# An antibody Fv against an Apple domain-containing protein from Dreissena polymorpha

A phenylalanine on a short stretch of strand is the landmark of this site on an Apple domain-containing protein from Dreissena polymorpha. Around it lie small hydrophobic residues, histidines, a lysine and exposed backbone. All structures and outcomes below are computed, and none has been checked by experiment.

Target sequence: MVSMFIRSGVLALLCMAHAATQEQFVFKHVIALSGFRCDASAKSVGVVRSKLMCAGACKRDVGCKAFFHDVTSGECFTYGTVPTSIAGCSVRHGAFFKKPG

Starting Fv: VH: QVQLVQSGGGVVQPRRSLRLSCAASGFTLNPYWLHWVRQAPGKGLEWVAVITDYEDYKYYADSVKGRFTVSRDNSKNTLYLQMNSLRAEDTSVYYCARLLLGSDGSGGPYRYIDTWGQGTLVTVSS VL: QPVLTQPPSASGSPGQRVTISCSGSSSNIGFESVNWYQQLPGTAPKLLIYSNNRRPSGVPDRFSGSKSGTSASLAISGLQSEDEAVYYCAAADVGNNFIVVFGGGTKLTVL

Folding the sequences together gives this model.
Amino acid sequence: MVSMFIRSGVLALLCMAHAATQEQFVFKHVIALSGFRCDASAKSVGVVRSKLMCAGACKRDVGCKAFFHDVTSGECFTYGTVPTSIAGCSVRHGAFFKKPG
Amino acid sequence: QVQLVQSGGGVVQPRRSLRLSCAASGFTLNPYWLHWVRQAPGKGLEWVAVITDYEDYKYYADSVKGRFTVSRDNSKNTLYLQMNSLRAEDTSVYYCARLLLGSDGSGGPYRYIDTWGQGTLVTVSS
Amino acid sequence: QPVLTQPPSASGSPGQRVTISCSGSSSNIGFESVNWYQQLPGTAPKLLIYSNNRRPSGVPDRFSGSKSGTSASLAISGLQSEDEAVYYCAAADVGNNFIVVFGGGTKLTVL
């Protein structure tokens, strides 16, 4: 919420950080692609600590439409296109998410 | 021997609640995707719900969304379906099922239900 | 409209070959493999075919499956009276975000 005090610079930064955190997860779970890490169009981001950080990597990549986060290894993969087949995908413990629309 | 043994069915009035249980033997639940599938009398199979491996993502058919909750208790090796606000159209035999995801060198990745529970009848109203 | 379309019934005489079709779309059968389940009267379904054409242990080789494009087929050769059952095809559907979608089922009668 908006801060209005002499220390408003600190409160405004805390509010802005809190607001940014609250907007972090607009992706939709794609259950039919969950459990699969597909190689086509995948870009490895490396290991990240959470699906939220993997989502952030996708948000920062202009062409990214989807991501997969492996829950056991922590590996994050971003996708410029949503896979239309599971052919050539690897079975993984993880979930697939895409941008709305 | 891999088995899913179900319990908790019965006759219940509309708008009431019922919890179905599905106990696993011969395997642990964690690494598997677990489903509920139902079949109304004289009708086909209808997928109801899934709970995924480890992270417990849950997904539901539109017909039960907001009323049913899938869960599991790993200490009891048991899958549950909590059914609230029951309606006559929920009358069905309910099956729990284990989904395998697999890959071998000659085929692509695949998924299928390899094990079904024996089924539990739920009758709403009368 | 069911997402996967099967004929509601099929029939054959002992010893004959019967096929059961399953029609889908690029978001299901065209997206991944097709599975088949057999449901004998009064029993739970049982896995019959997985990954389009693979048989689990205990399923006779007279049962076979195939997939072409957005369609799949189950074939039963050497038809026997115990094959009388309802047969369901199944796949995921990425378009509707379903992990398992069943066809409407085909009731097979052995004459």

HC and LC denote the binder's heavy and light chains, and numbering runs sequentially along each chain. Each variant is compared with the parent sequence, the best design up to that point.

1. Is P to F at HC position 109 a gain or a loss for predicted binding? Seemingly a loss. HC P109, in CDR-H3, rests against target F36, I86 and C89. The phenylalanine keeps these neighbours and reaches target S90 and V91, while LC F31 loses touch with target A32. Wider contact does not pay here, perhaps because proline's rigidity helps shape the loop.

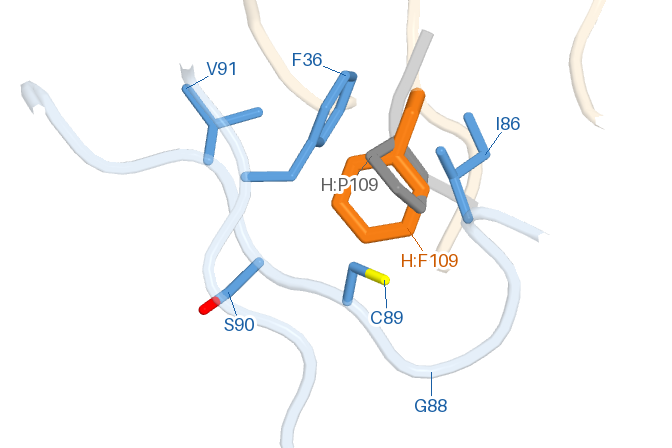
P to F at HC position 109 near target F36, I86, C89 and V91, with the old side chain gray, the new one orange and target residues blue. The close-ups each come from a single predicted structure, whose polar contacts are dashed; the description keeps to bonds found in a majority of the models.

2. Assume R to L at HC position 111 is introduced. Is binding predicted to drop? Yes, it is. HC R111, also in CDR-H3, lies against target A32 and F36 and hydrogen-bonds to the A32 backbone. Leucine keeps only F36, and nearby contacts reshuffle. The position appears to need arginine's polar tip as well as its hydrocarbon stem.

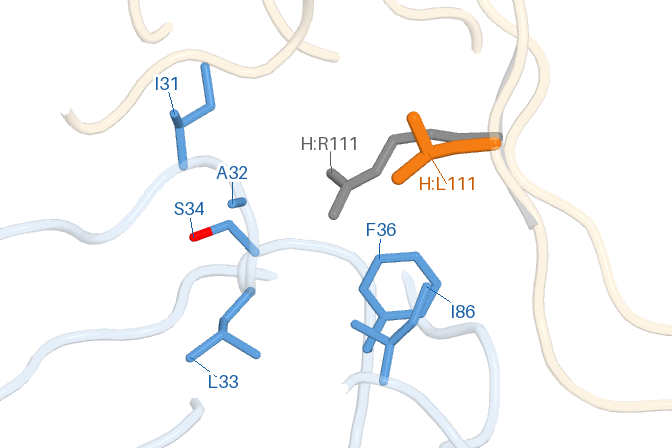
R to L at HC position 111, with target A32, F36 and I86.

3. Suppose Y to H at HC position 57 is present. Does the Fv become a poorer binder in the model? No, it is about as good as before. HC Y57, in CDR-H2, touches target H29, K51, A95 and F97 and hydrogen-bonds to K51. Histidine retains the packing against H29 and K51 and gives up the rest, so a smaller ring seems sufficient. The parent sequence stays.

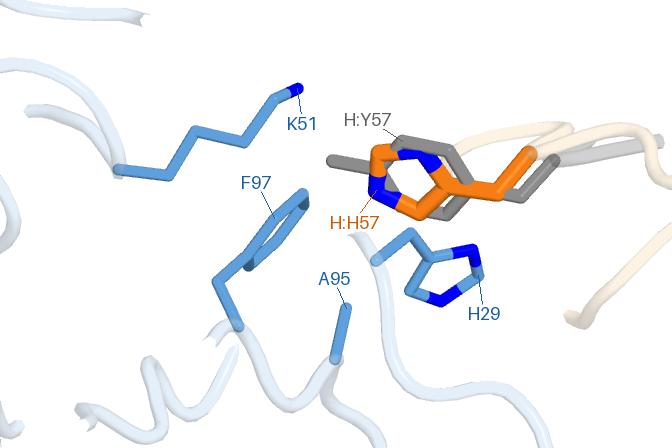
Y to H at HC position 57, with target H29, K51, A95 and F97.

4. Do L to V at HC position 101 and R to Y at HC position 111 together undermine the parent's predicted binding? Yes, severely. In the parent, HC L101 covers target G35, F36 and V91, and HC R111 bonds to the backbone of target A32. The variant yields no reliable complex. Valine may be too short and tyrosine too bulky beside F36, but their effects cannot be separated.

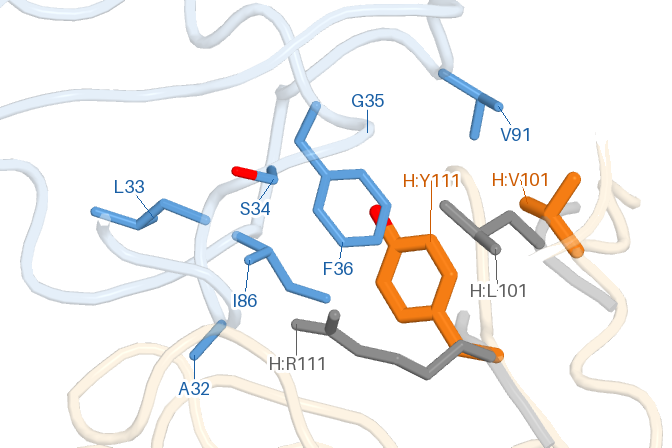
L to V at HC position 101 and R to Y at HC position 111, overlaid on the parent's pose near target A32, G35, F36 and V91.

5. Does Y to K at HC position 59 hurt or help predicted binding? It hurts badly. HC Y59, in CDR-H2, leans on target I31, as do HC W33 and LC I99. With lysine, the model cannot place the Fv with confidence. A flexible, charged side chain is probably a poor substitute for a ring in this hydrophobic cluster.

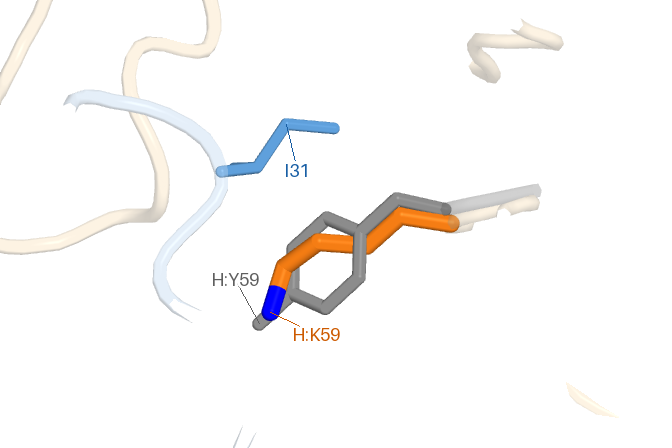
Y to K at HC position 59, overlaid on the parent's pose beside target I31.

6. Do Y to S at HC position 57 and F to Y at LC position 31 amount to a predicted gain or a loss? Seemingly a large loss. Serine removes the ring that meets target H29, K51, A95 and F97. Tyrosine adds a hydroxyl to LC F31, a CDR-L1 residue nestled among target A32, L33, T84, S85 and I86. No dependable pose emerges, and either mutation could be responsible.

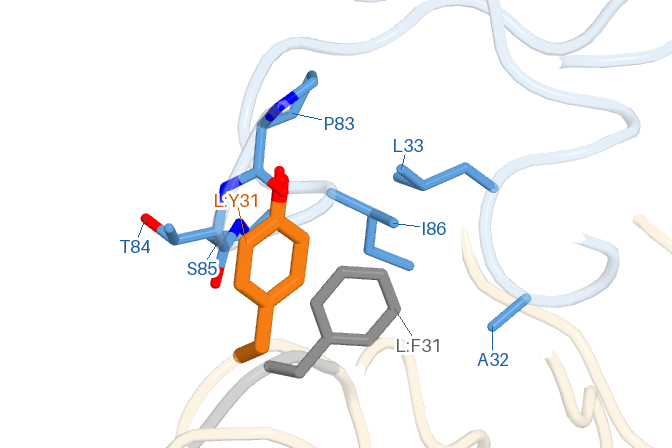
F to Y at LC position 31, overlaid on the parent's pose near target A32, L33, T84, S85 and I86.

7. Assume R to E at HC position 111 is introduced. Is binding expected to drop? Yes, sharply. The arginine's contacts with target A32 and F36 give way to an uncertain placement of the whole Fv. Glutamate cannot normally donate a hydrogen bond, and its negative charge would probably sit badly near the backbone oxygen of A32.

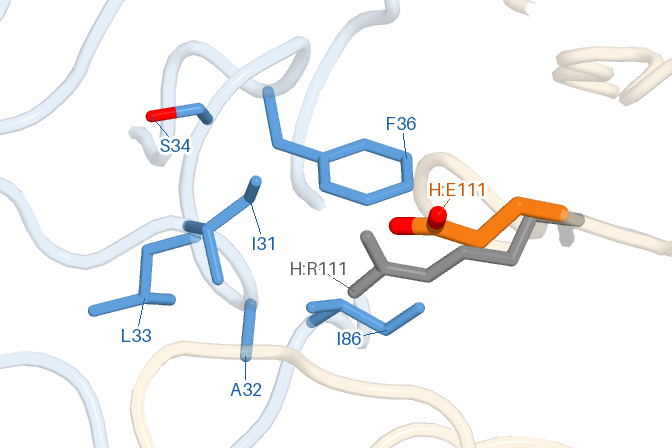
R to E at HC position 111, overlaid on the parent's pose near target A32 and F36.

8. Suppose R to S at HC position 111 is present. Is the Fv predicted to be a poorer binder? Yes, a poorer one. Serine makes no consistent contact with the target, so its contribution at target A32 and F36 is gone. Taken with leucine and glutamate, this suggests that the position needs reach and a hydrogen-bond donor together.

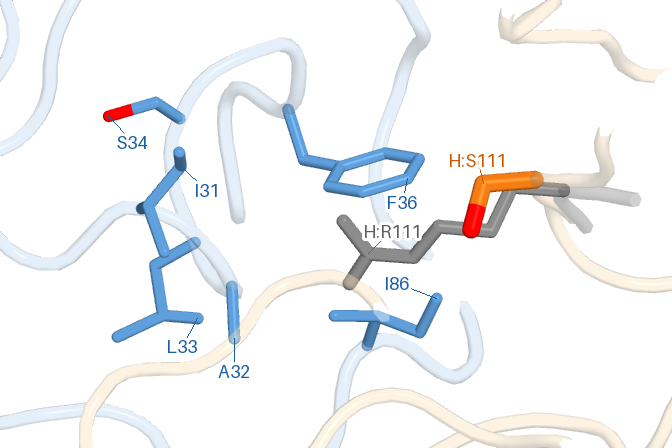
R to S at HC position 111, with target A32, S34 and F36.

9. Do W to H at HC position 33 and F to W at LC position 31 undermine the parent's predicted binding? No, they build on it. In CDR-H1, HC W33 lies against target I31 and S34, whereas histidine only grazes S34. HC T52 now meets target I31, and HC Y59 bonds to the backbone of target H29. LC W31 keeps target S85 and I86, leaves A32 and L33, and swaps the backbone bond with I86 for a hydrogen bond to the T84 backbone. A few contacts elsewhere lapse, and neither mutation can be credited alone. Both enter the new parent sequence.

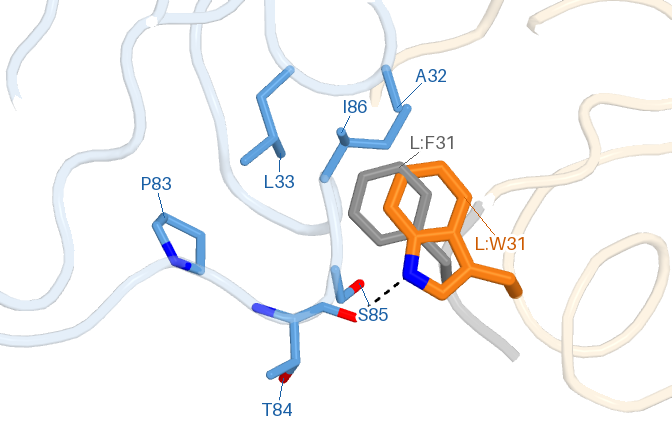
F to W at LC position 31, with target A32, L33, T84, S85 and I86.

10. On this new parent, does P to F at HC position 109 hurt or help predicted binding? It hurts. Phenylalanine keeps target F36, I86 and C89 and exchanges A87 for V91, while LC W31 picks up target L33. The same result on both backgrounds supports the idea that this loop prefers a compact, rigid residue.

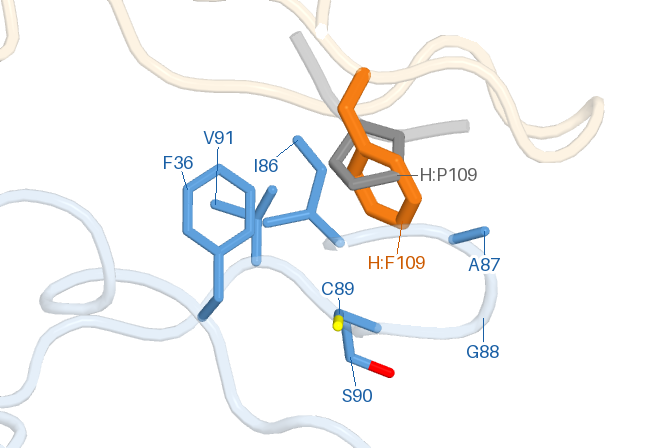
P to F at HC position 109, with target F36, I86, A87, C89 and V91.

11. Is S to R at HC position 103 a gain or a loss in the model? Seemingly neither. HC S103, in CDR-H3, only brushes target V91, while arginine reaches the backbone of target C89 and forms a hydrogen bond. The cost of ordering a long side chain may cancel that benefit. Serine is kept.

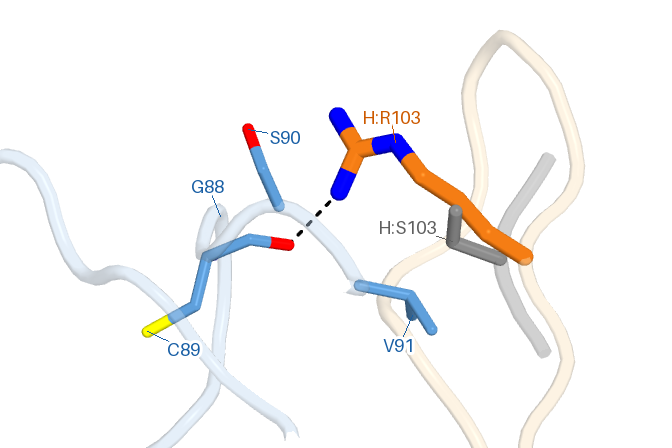
S to R at HC position 103, with target G88, C89, S90 and V91.

12. Assume E to K at LC position 32 is introduced. Is binding predicted to drop? Yes, steeply. LC E32, in CDR-L1, sits against target I86, and the lysine variant has no trustworthy pose. That modest contact does not explain so large an effect. One possibility is that a positive charge is unwelcome near HC R111, which works on the same patch of the target.

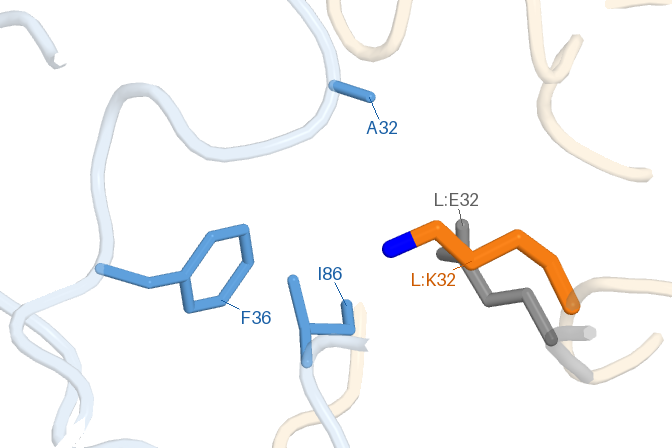
E to K at LC position 32, overlaid on the parent's pose near target A32, F36 and I86.

13. Suppose V to T at HC position 50 is present. Does the Fv become a poorer binder in the model? No, it does about as well. Threonine has nearly the shape of valine and touches target I31 from the same CDR-H2 position, while HC R111 adds a contact with target I86. Shape seems to matter more than the hydroxyl. The parent keeps its valine.

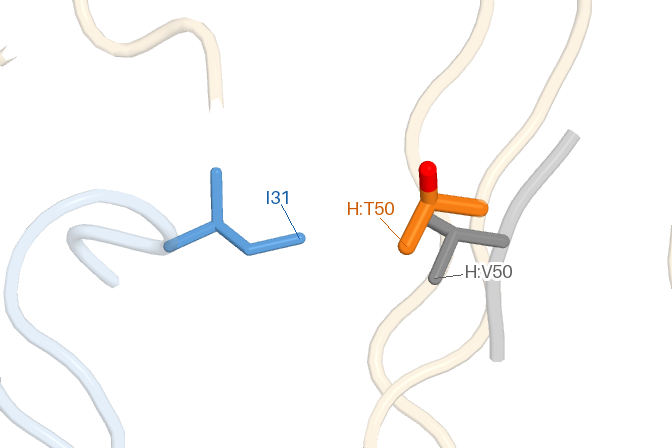
V to T at HC position 50, beside target I31.

14. Do Y to F at HC position 57 and W to F at LC position 31 undermine the parent's predicted binding? No, they keep pace. HC F57 holds target H29 and F97 but cannot hydrogen-bond to K51. LC F31 recovers its original contacts, including target A32, L33 and the I86 backbone, and LC N97 regains a bond to the backbone of target H29. The mutations may each be neutral or may offset each other. Neither is carried forward.

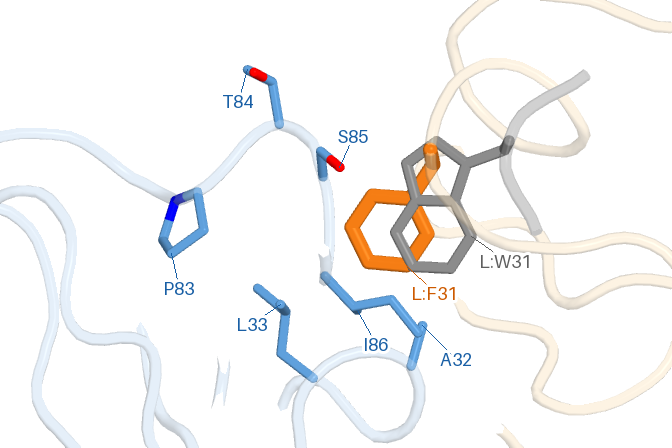
W to F at LC position 31, with target A32, L33, T84, S85 and I86.

15. Does T to E at HC position 52 hurt or help predicted binding? It helps. HC T52, in CDR-H2, touches target I31, and the longer glutamate reaches target H29 as well. HC H33 settles against target S34, and HC Y54 gains a hydrogen bond to target H69 and a contact with G94, although LC E32 leaves target I86. Glutamate plausibly suits this spot because its stem can lie along I31 while its carboxylate finds polar neighbours. This variant becomes the parent sequence.

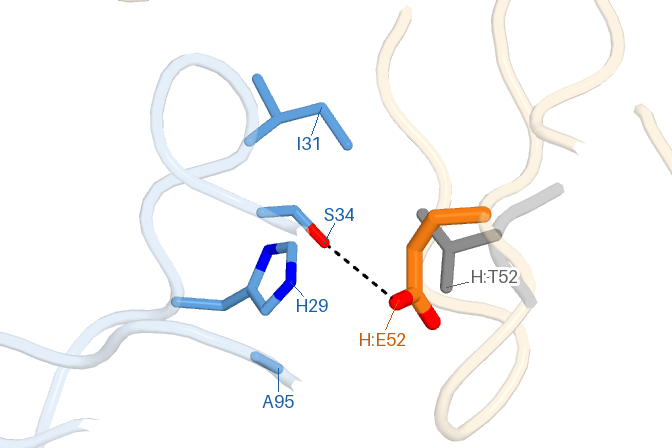
T to E at HC position 52, with target H29, I31, S34 and A95.

16. Is W to V at LC position 31 a gain or a loss for predicted binding? Seemingly a gain. In this parent the tryptophan touches only target S85, and valine does the same, while HC P31 loses a contact with target H93. The contacts do not explain the improvement, though the large ring may simply have become surplus bulk. The valine is kept.

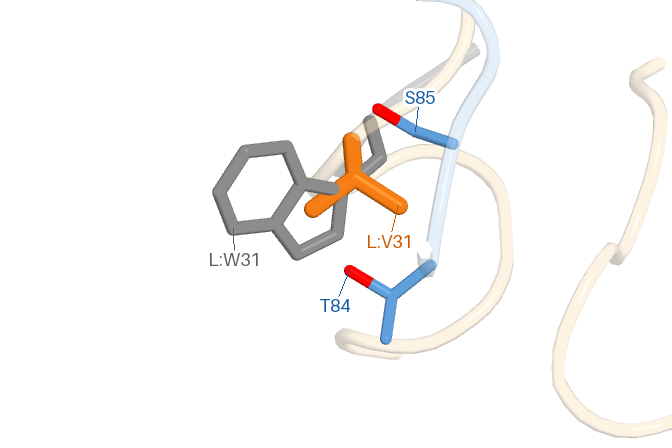
W to V at LC position 31, with target T84 and S85.

This last variant is the best overall, with a confident modelled interface and predicted binding far better than at the start. It carries W to H at HC position 33, T to E at HC position 52 and F to V at LC position 31.

Final Fv: VH: QVQLVQSGGGVVQPRRSLRLSCAASGFTLNPYHLHWVRQAPGKGLEWVAVIEDYEDYKYYADSVKGRFTVSRDNSKNTLYLQMNSLRAEDTSVYYCARLLLGSDGSGGPYRYIDTWGQGTLVTVSS VL: QPVLTQPPSASGSPGQRVTISCSGSSSNIGVESVNWYQQLPGTAPKLLIYSNNRRPSGVPDRFSGSKSGTSASLAISGLQSEDEAVYYCAAADVGNNFIVVFGGGTKLTVL

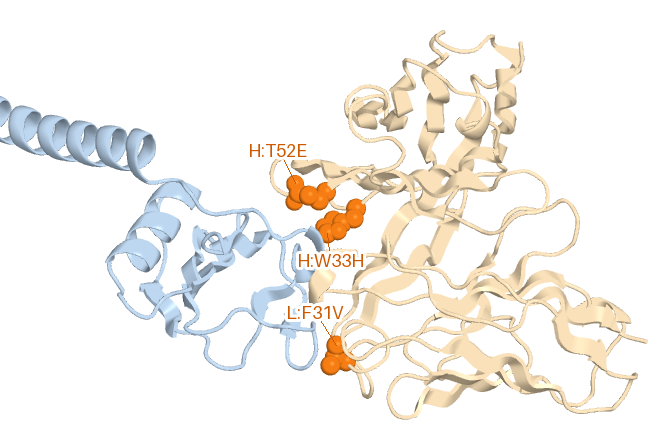
The whole final complex, with the target pale blue, the binder pale orange and the side chains that differ from the start as orange spheres.

The predictions favor a binder that surrounds target I31 and F36 with close hydrophobic contact and hydrogen-bonds to the backbone nearby. Around F36, that means leucine at HC 101, proline at HC 109 and arginine at HC 111, which also bonds to target A32. Around I31, they favor tyrosine at HC 59, valine or threonine at HC 50, and glutamate at HC 52, which in the final model also hydrogen-bonds to target S34. LC I99 and LC N97 meet the side chain and backbone of I31, while HC D53, Y54 and E55 engage target H93, H69 and K51, though none of these binder positions is varied.

HC 57 appears to accept different rings, and HC 103 takes serine or arginine. In the final setting, a small valine at LC 31 is preferred to tryptophan beside target S85. The predictions argue against lysine at HC 59 or LC 32, phenylalanine at HC 109, and any of the tested replacements for HC R111.